# A nanobody against the helix and strand of TeaD

The binder, a nanobody, covers a patch of the bacterial universal stress protein TeaD where a helix runs beside a β-strand. Its CDR2 loop reaches across both, CDR1 lies alongside, and CDR3 follows the strand.

Target sequence: MRRVLVAFDGSEPSKKALEKVIKFSQKNSSIFVLYVIDEGEIKWPSRIDISLIWSGNIDELEKNMLEIHKEYANRILKQAESIAKKNKRKVKTICEIGFPPDKIVEVAERLKCDLIAVGSTSRLAFEFILGSVAQKVVLKSKIPVLVVKQS

Starting nanobody: QVQLQESGGGLVQAGGSLRLSCATSTHTVSYHTMAWFRQAPGKEREFVAVLSWVGGSTDYANSVKNRFTISRDNAKNTVYLQMNSLKPEDTAVYYCAASRYSGLYRDPEDYDNWGQGTQVTVSS

The predicted pose of the binder on its target:
Amino acid sequence: MRRVLVAFDGSEPSKKALEKVIKFSQKNSSIFVLYVIDEGEIKWPSRIDISLIWSGNIDELEKNMLEIHKEYANRILKQAESIAKKNKRKVKTICEIGFPPDKIVEVAERLKCDLIAVGSTSRLAFEFILGSVAQKVVLKSKIPVLVVKQS
Amino acid sequence: QVQLQESGGGLVQAGGSLRLSCATSTHTVSYHTMAWFRQAPGKEREFVAVLSWVGGSTDYANSVKNRFTISRDNAKNTVYLQMNSLKPEDTAVYYCAASRYSGLYRDPEDYDNWGQGTQVTVSS
């Protein structure tokens, strides 16, 4: 595998996926780390009733939410760079905005990756449960997908 | 498609200031890491400054640190390079560049799109 895209959100499964890719990739491989800002969380924040805390223009609120998510993305991608640095490996970090499964496949194709790596989202009694993003990536991708199981 | 066009270059006396502008395609500044590079005659293109579109982090070449400032105006789709305390060795063609990557990368090969360049000449 010479060009690998790692889907990364700072969760332990995504960190394990990155570490596994670093360990098993050839020294001359290109490793790309992608964080996708979920467009749905900008336009329709699922956790907050915005009408209770926002009296201004909805478009202005969305711009502010985007900047908050950009700051979070920066922190997450710096964690990925730190993991790579500890393993004496260089990565290229990428941030996209959109629907995460679509963007993961789209970016991998655009960068001509030959592998997509994703982490599992949870374990239950020695089983893993494939999260909705990883499940959709596996279903949509024509590029081989590595699901890294957390142990 | 990303299109970049620099302006604001010219002749300036040593110790002077100049502000370069890079007009970009709609929304490019909001979604691309933007950088300035420069190339003096007979030399390779060298990194000057970079600004990440995520989090607004910046980085500078040691030779321009504390003299140059990269900034952006998302509403005008423009990135700027404010150059203060100019020296004759700052004479070069200055290029604006855009990258799909979010990190602070100094290698020209990490940049997908380039402007045509603008000449800055600093006289003694």

All structures and effects here are computed, and none is confirmed by experiment. Numbering is sequential along each chain, with no antibody scheme. Every replacement is made in the parent, the best binder so far.

## CDR2 and the neighbouring loops

Q: Binder Trp53 rests against target Lys70, Cys95 and Ile97, while Gly55 grazes Lys70, Glu71 and Asn74. How do W53E and G55N together alter the interaction?

A: The predicted interaction is greatly diminished, with no reliable placement of the binder. Losing a broad ring could be responsible, as could adding a side chain beside the helix.

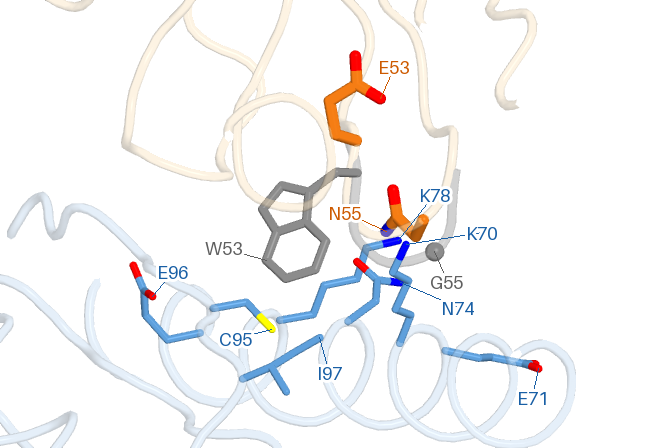
W53E and G55N near target Lys70, Asn74, Cys95 and Ile97, with old side chains gray, new ones orange and target residues blue. These views use one predicted model apiece and draw its polar contacts as dashes; the text goes by what most predictions agree on, which may be fewer bonds.

Q: Binder Val54 touches target Asn74 and Cys95, and the backbone of Gly103 hydrogen-bonds to target Thr93. Is V54P with G103L an upgrade or a downgrade?

A: A large predicted downgrade, leaving the binding arrangement uncertain. Proline restricts the backbone and leucine removes glycine's freedom, so either might distort its loop.

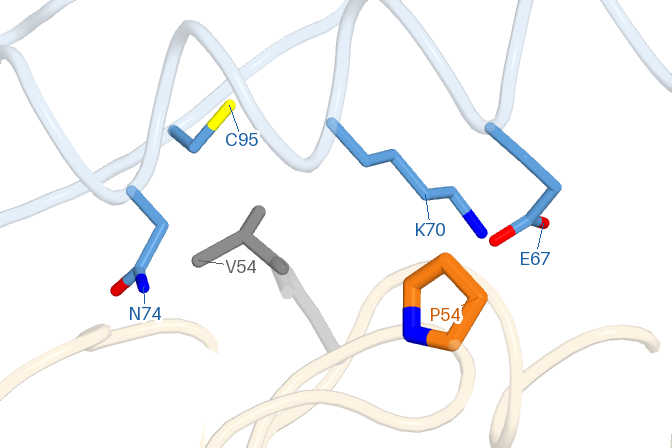
V54P, overlaid on the parent's pose, near target Lys70, Asn74 and Cys95.

Q: The backbone of binder Ser30 hydrogen-bonds to target Lys70. What change in predicted affinity results from S30Y?

A: It holds about steady, and the parent stays. Tyr30 keeps that bond, touches target Leu66 and hydrogen-bonds to Glu67. Binder Arg72 also comes near the like-charged target Lys70, perhaps offsetting the gains.

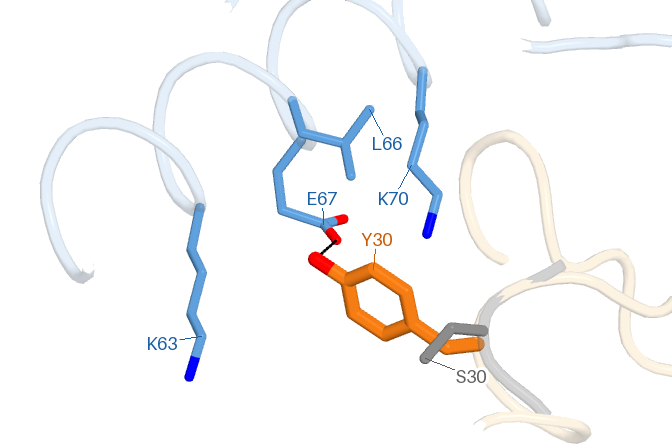
S30Y beside target Leu66, Glu67 and Lys70.

## The strand and the helix beside it

Q: Binder Tyr105 leans on target Lys92 and hydrogen-bonds to Thr93. Does the Y105D variant bind more or less avidly than the parent?

A: About equally avidly, by prediction, so the parent is kept. Asp105 only brushes Lys92, which suggests that the tyrosine's contacts are dispensable.

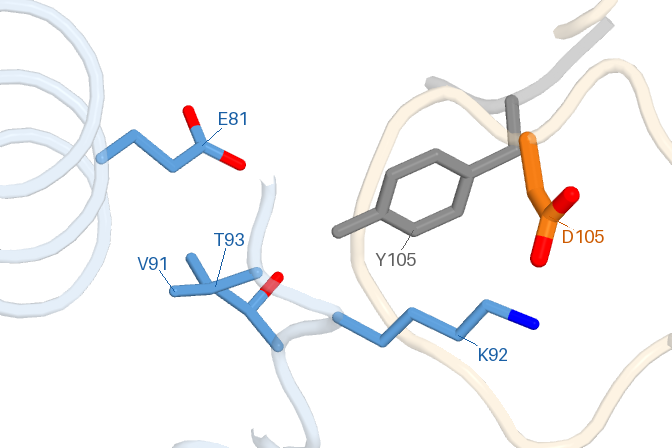
Y105D near target Lys92 and Thr93.

Q: Binder Ser30 bonds to target Lys70, and Tyr105 meets target Lys92 and Thr93. Following S30I and Y105R, how does the binder compare with the parent?

A: It is predicted to bind far worse, and its position is unresolved. Arginine might repel Lys92, or branched isoleucine might strain CDR1; the pair cannot separate these possibilities.

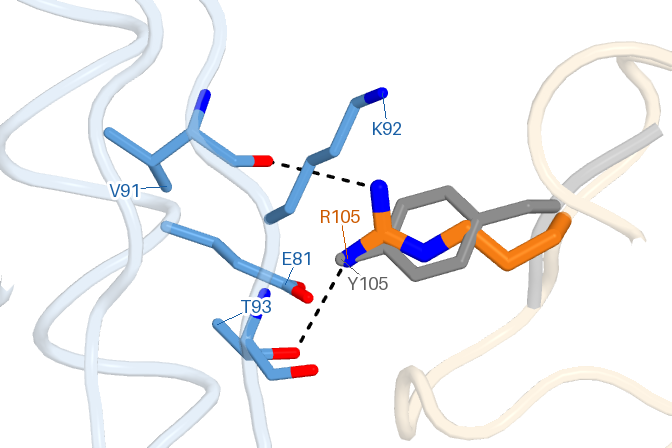
Y105R near target Glu81, Lys92 and Thr93.

Q: Binder Gly55 lightly contacts target Lys70, Glu71 and Asn74. How does G55D alone alter the interaction?

A: The modelled interaction is greatly diminished, with no dependable pose. The loop may need glycine's flexibility or small size, and aspartate could also repel Glu71. The earlier G55N may therefore have mattered too.

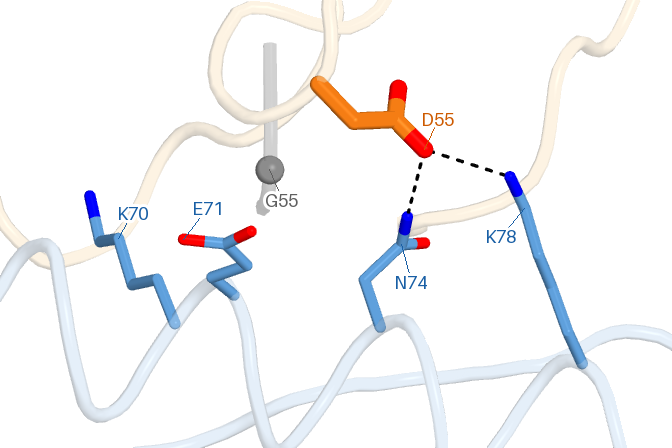
G55D near target Lys70, Glu71, Asn74 and Lys78.

Q: Binder Ser102 pairs backbones with target Thr93, makes further hydrogen bonds to it and touches Ile94. Is S102R an upgrade or a downgrade?

A: A predicted downgrade. Arg102 keeps the pairing, hydrogen-bonds to target Asn74 and Thr93, touches Leu77 and forms a salt bridge with Glu81. However, binder Gly103 loses its bond to Thr93, and Val54 trades target Cys95 for Lys70. Placing a long, charged chain between helix and strand may cost more than it returns.

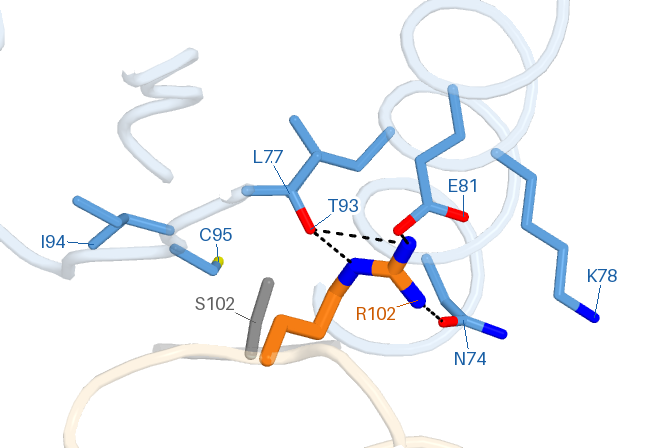
S102R among target Asn74, Leu77, Glu81 and Thr93.

Q: Binder Tyr101 lies against target Phe32, Lys92 and Ile94, and Ser102 bonds to Thr93 and touches Ile94. What do Y101F and S102L together do to predicted affinity?

A: It rises, and this design becomes the parent. Phe101 adds target Leu111 to its contacts. Leu102 retains the backbone pairing and nestles against Thr93, Ile94 and Cys95, while binder Trp53 gains target Ala73 and Asn74. Some contacts from binder Val54, Gly103 and Tyr105 disappear. Shedding hydroxyls probably suits this largely nonpolar surface, though the credit belongs to the pair.

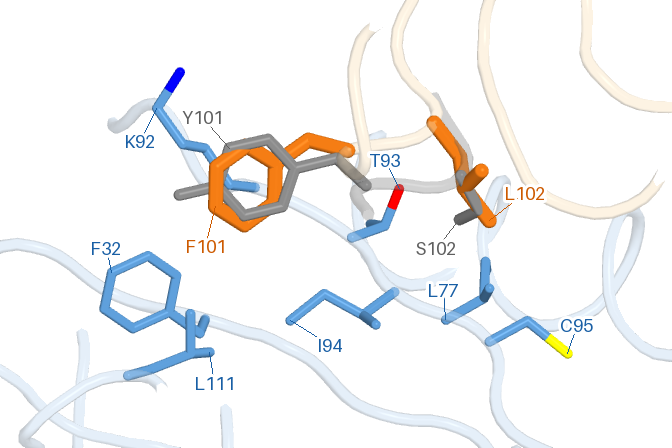
Y101F and S102L with target Phe32, Thr93, Ile94, Cys95 and Leu111.

## Around Lys70, Asn74 and Ile94 of the target

Q: Binder Ser30 holds target Lys70 through its backbone. Trp53 covers target Lys70, Ala73, Asn74 and Cys95, hydrogen-bonding to Asn74. With S30K and W53L, is binding more or less avid?

A: Far less avid, the model predicts, and no convincing complex emerges. Leucine cannot match tryptophan's breadth, and Lys30 might repel target Lys70. Both designs lacking Trp53 fare badly, but each carries a second replacement.

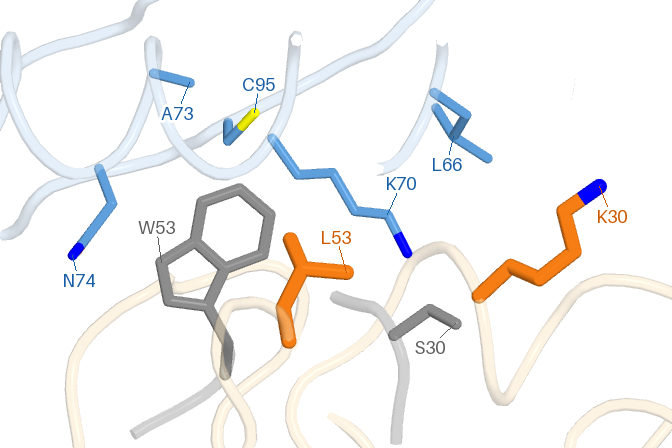
S30K and W53L near target Leu66, Lys70, Asn74 and Cys95.

Q: Binder Val54 sits against target Lys70, Glu71 and Asn74, while Arg100 skims target Thr93, Arg110 and Leu111. Following V54I and R100I, how does the binder compare?

A: It is expected to bind better and becomes the parent. Ile54 keeps the same partners, and Ile100 settles against target Ile94 and Val107. Binder Trp53 swaps its hydrogen bond to target Asn74 for a backbone bond to Lys70. Removing a positive charge near target Arg110 and burying more nonpolar surface may both help, but neither replacement is tested alone.

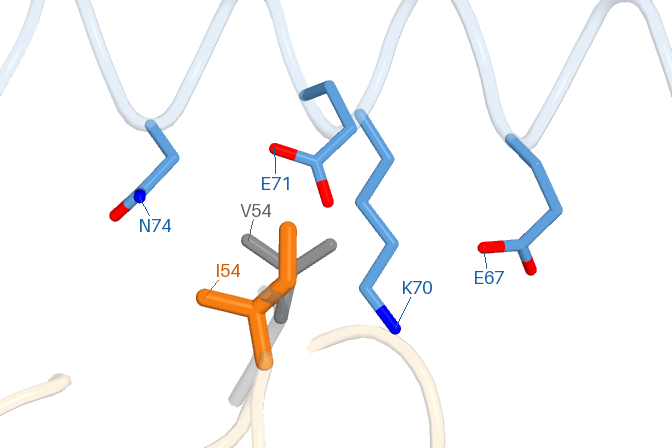
V54I against target Lys70, Glu71 and Asn74.

Q: Binder Gly55 now has no consistent contact with the target. How does G55E alter the interaction?

A: The computed interaction is diminished. Glu55 hydrogen-bonds to target Asn74 and forms a salt bridge with Lys78, but binder Ser30 and Trp53 lose their backbone bonds to target Lys70, and Trp53 leaves Asn74. As with aspartate, a side chain here seems to unsettle the loop's fit.

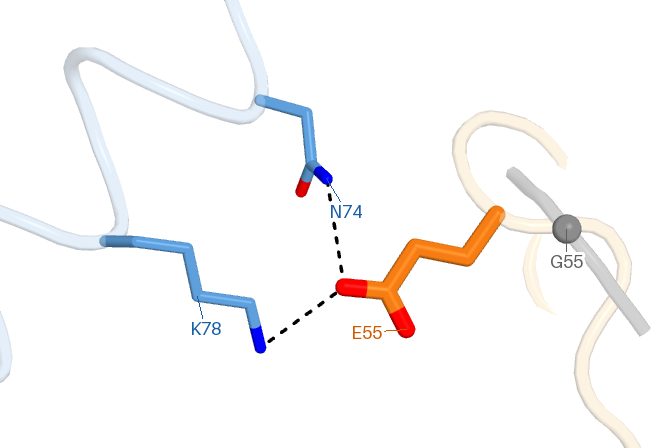
G55E with target Asn74 and Lys78.

Q: Binder Leu102 pairs with the backbone of target Thr93 and touches Thr93, Ile94 and Cys95. Is L102V an upgrade or a downgrade?

A: A downgrade in predicted binding. Val102 has the same partners, so the contacts do not explain it. The shorter side chain may fill the space less well.

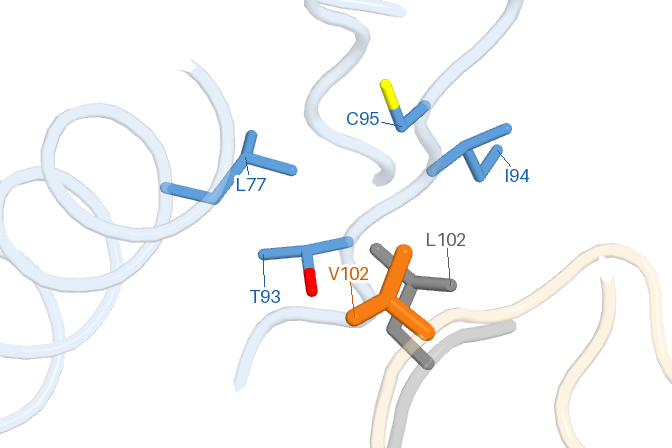
L102V beside target Leu77, Thr93, Ile94 and Cys95.

## CDR1 and the aromatic contacts

Q: Binder Ser30 bonds to target Lys70 only through its backbone. What change in predicted affinity follows S30N?

A: It rises, and this design is the new parent. Asn30 keeps the backbone bond and adds one from its side chain, plausibly because its amide oxygen suits lysine's charged tip. Binder His27 gains a bond to target Glu96, and binder Arg72 is no longer close to Lys70. These gains apparently outweigh Tyr31 leaving target Leu66 and Trp53 losing its backbone bond to Lys70.

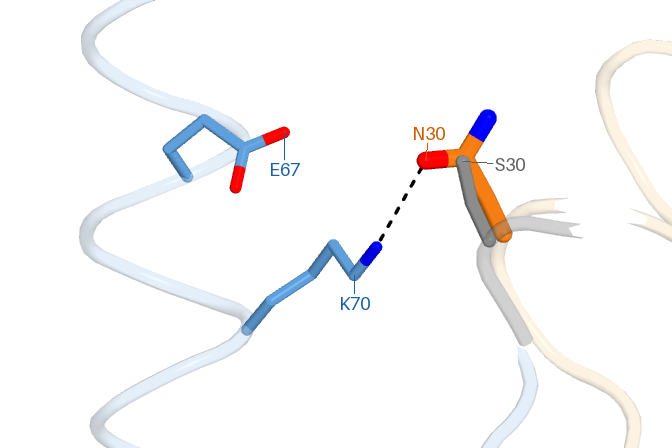
S30N near target Glu67 and Lys70.

Q: Binder Phe101 fits against target Phe32, Lys92, Ile94 and Leu111. Does the F101I variant bind more or less avidly?

A: Less avidly, by prediction. Ile101 keeps the other partners but misses Ile94. At target Lys70, binder Asn30 loses its side-chain bond while Trp53 regains a backbone bond. A flat ring probably spans this patch better than a smaller, branched chain.

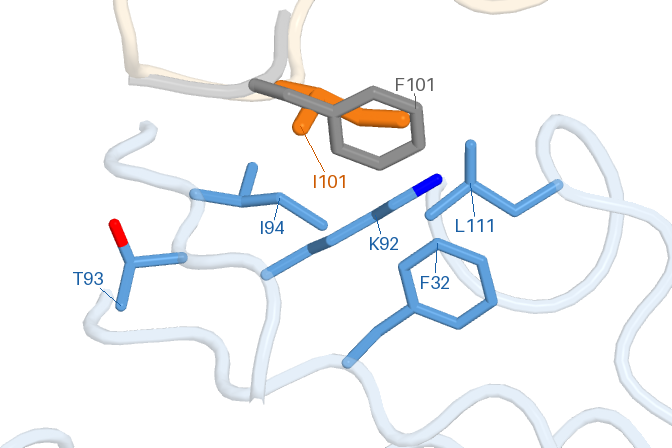
F101I among target Phe32, Lys92, Ile94 and Leu111.

Q: Binder Tyr31 lies across target Lys70, Cys95 and Ile97, and His32 just reaches target Glu96 and Arg110. Following Y31G and H32Q, how does the binder compare?

A: It is predicted to bind far worse, in a shifted pose. Gly31 makes no lasting contact, while Gln32 touches target Ile94 and bonds to the backbone of Cys95. Binder His27 and Asn30 lose their hydrogen bonds to the target. The missing ring is a plausible cause, although glutamine may contribute.

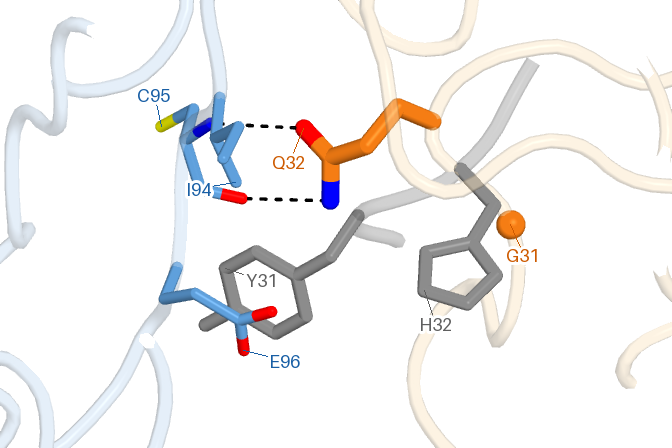
Y31G and H32Q near target Ile94, Cys95 and Glu96, with the parent overlaid on the new pose.

## The whole interface

The best design carries S30N, V54I, R100I, Y101F and S102L. Its interface is modelled with confidence, and it is predicted to bind far better than the starting nanobody.

Its sequence: QVQLQESGGGLVQAGGSLRLSCATSTHTVNYHTMAWFRQAPGKEREFVAVLSWIGGSTDYANSVKNRFTISRDNAKNTVYLQMNSLKPEDTAVYYCAASIFLGLYRDPEDYDNWGQGTQVTVSS

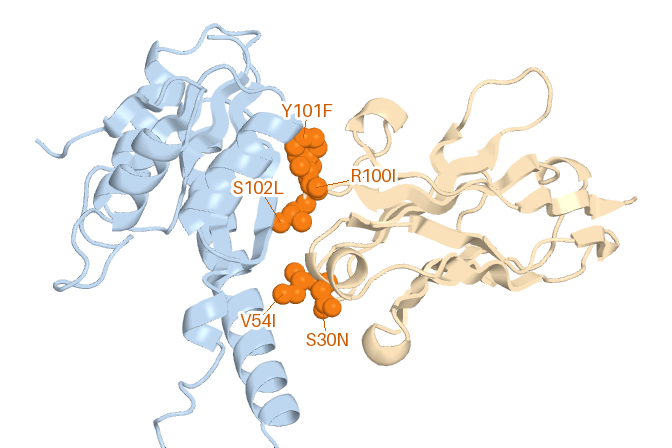
The final complex, with the target pale blue, the binder pale orange and the side chains that differ from the start as orange spheres.

Along the target's strand, the predictions favor nonpolar side chains around Ile94: isoleucine at binder position 100, an aromatic ring at 101, and leucine at 102, whose backbone pairs with target Thr93. Toward the helix, they favor keeping binder Tyr31 and Trp53 over target Lys70 and Cys95, with Ile54 alongside and Asn30 bonding to Lys70. The evidence for positions 31, 53, 54 and 100 comes only from paired replacements.

Binder Asp110 and Asp112 form salt bridges with target Lys92 and Arg110, and binder His27 bonds to target Glu96, but none is varied. Position 105 tolerates aspartate in the starting design.

The predictions argue against replacing binder Gly55, shrinking the side chains at 101 and 102, or putting arginine at 102. On this surface they favor close nonpolar fit over a new salt bridge that disturbs neighbouring contacts.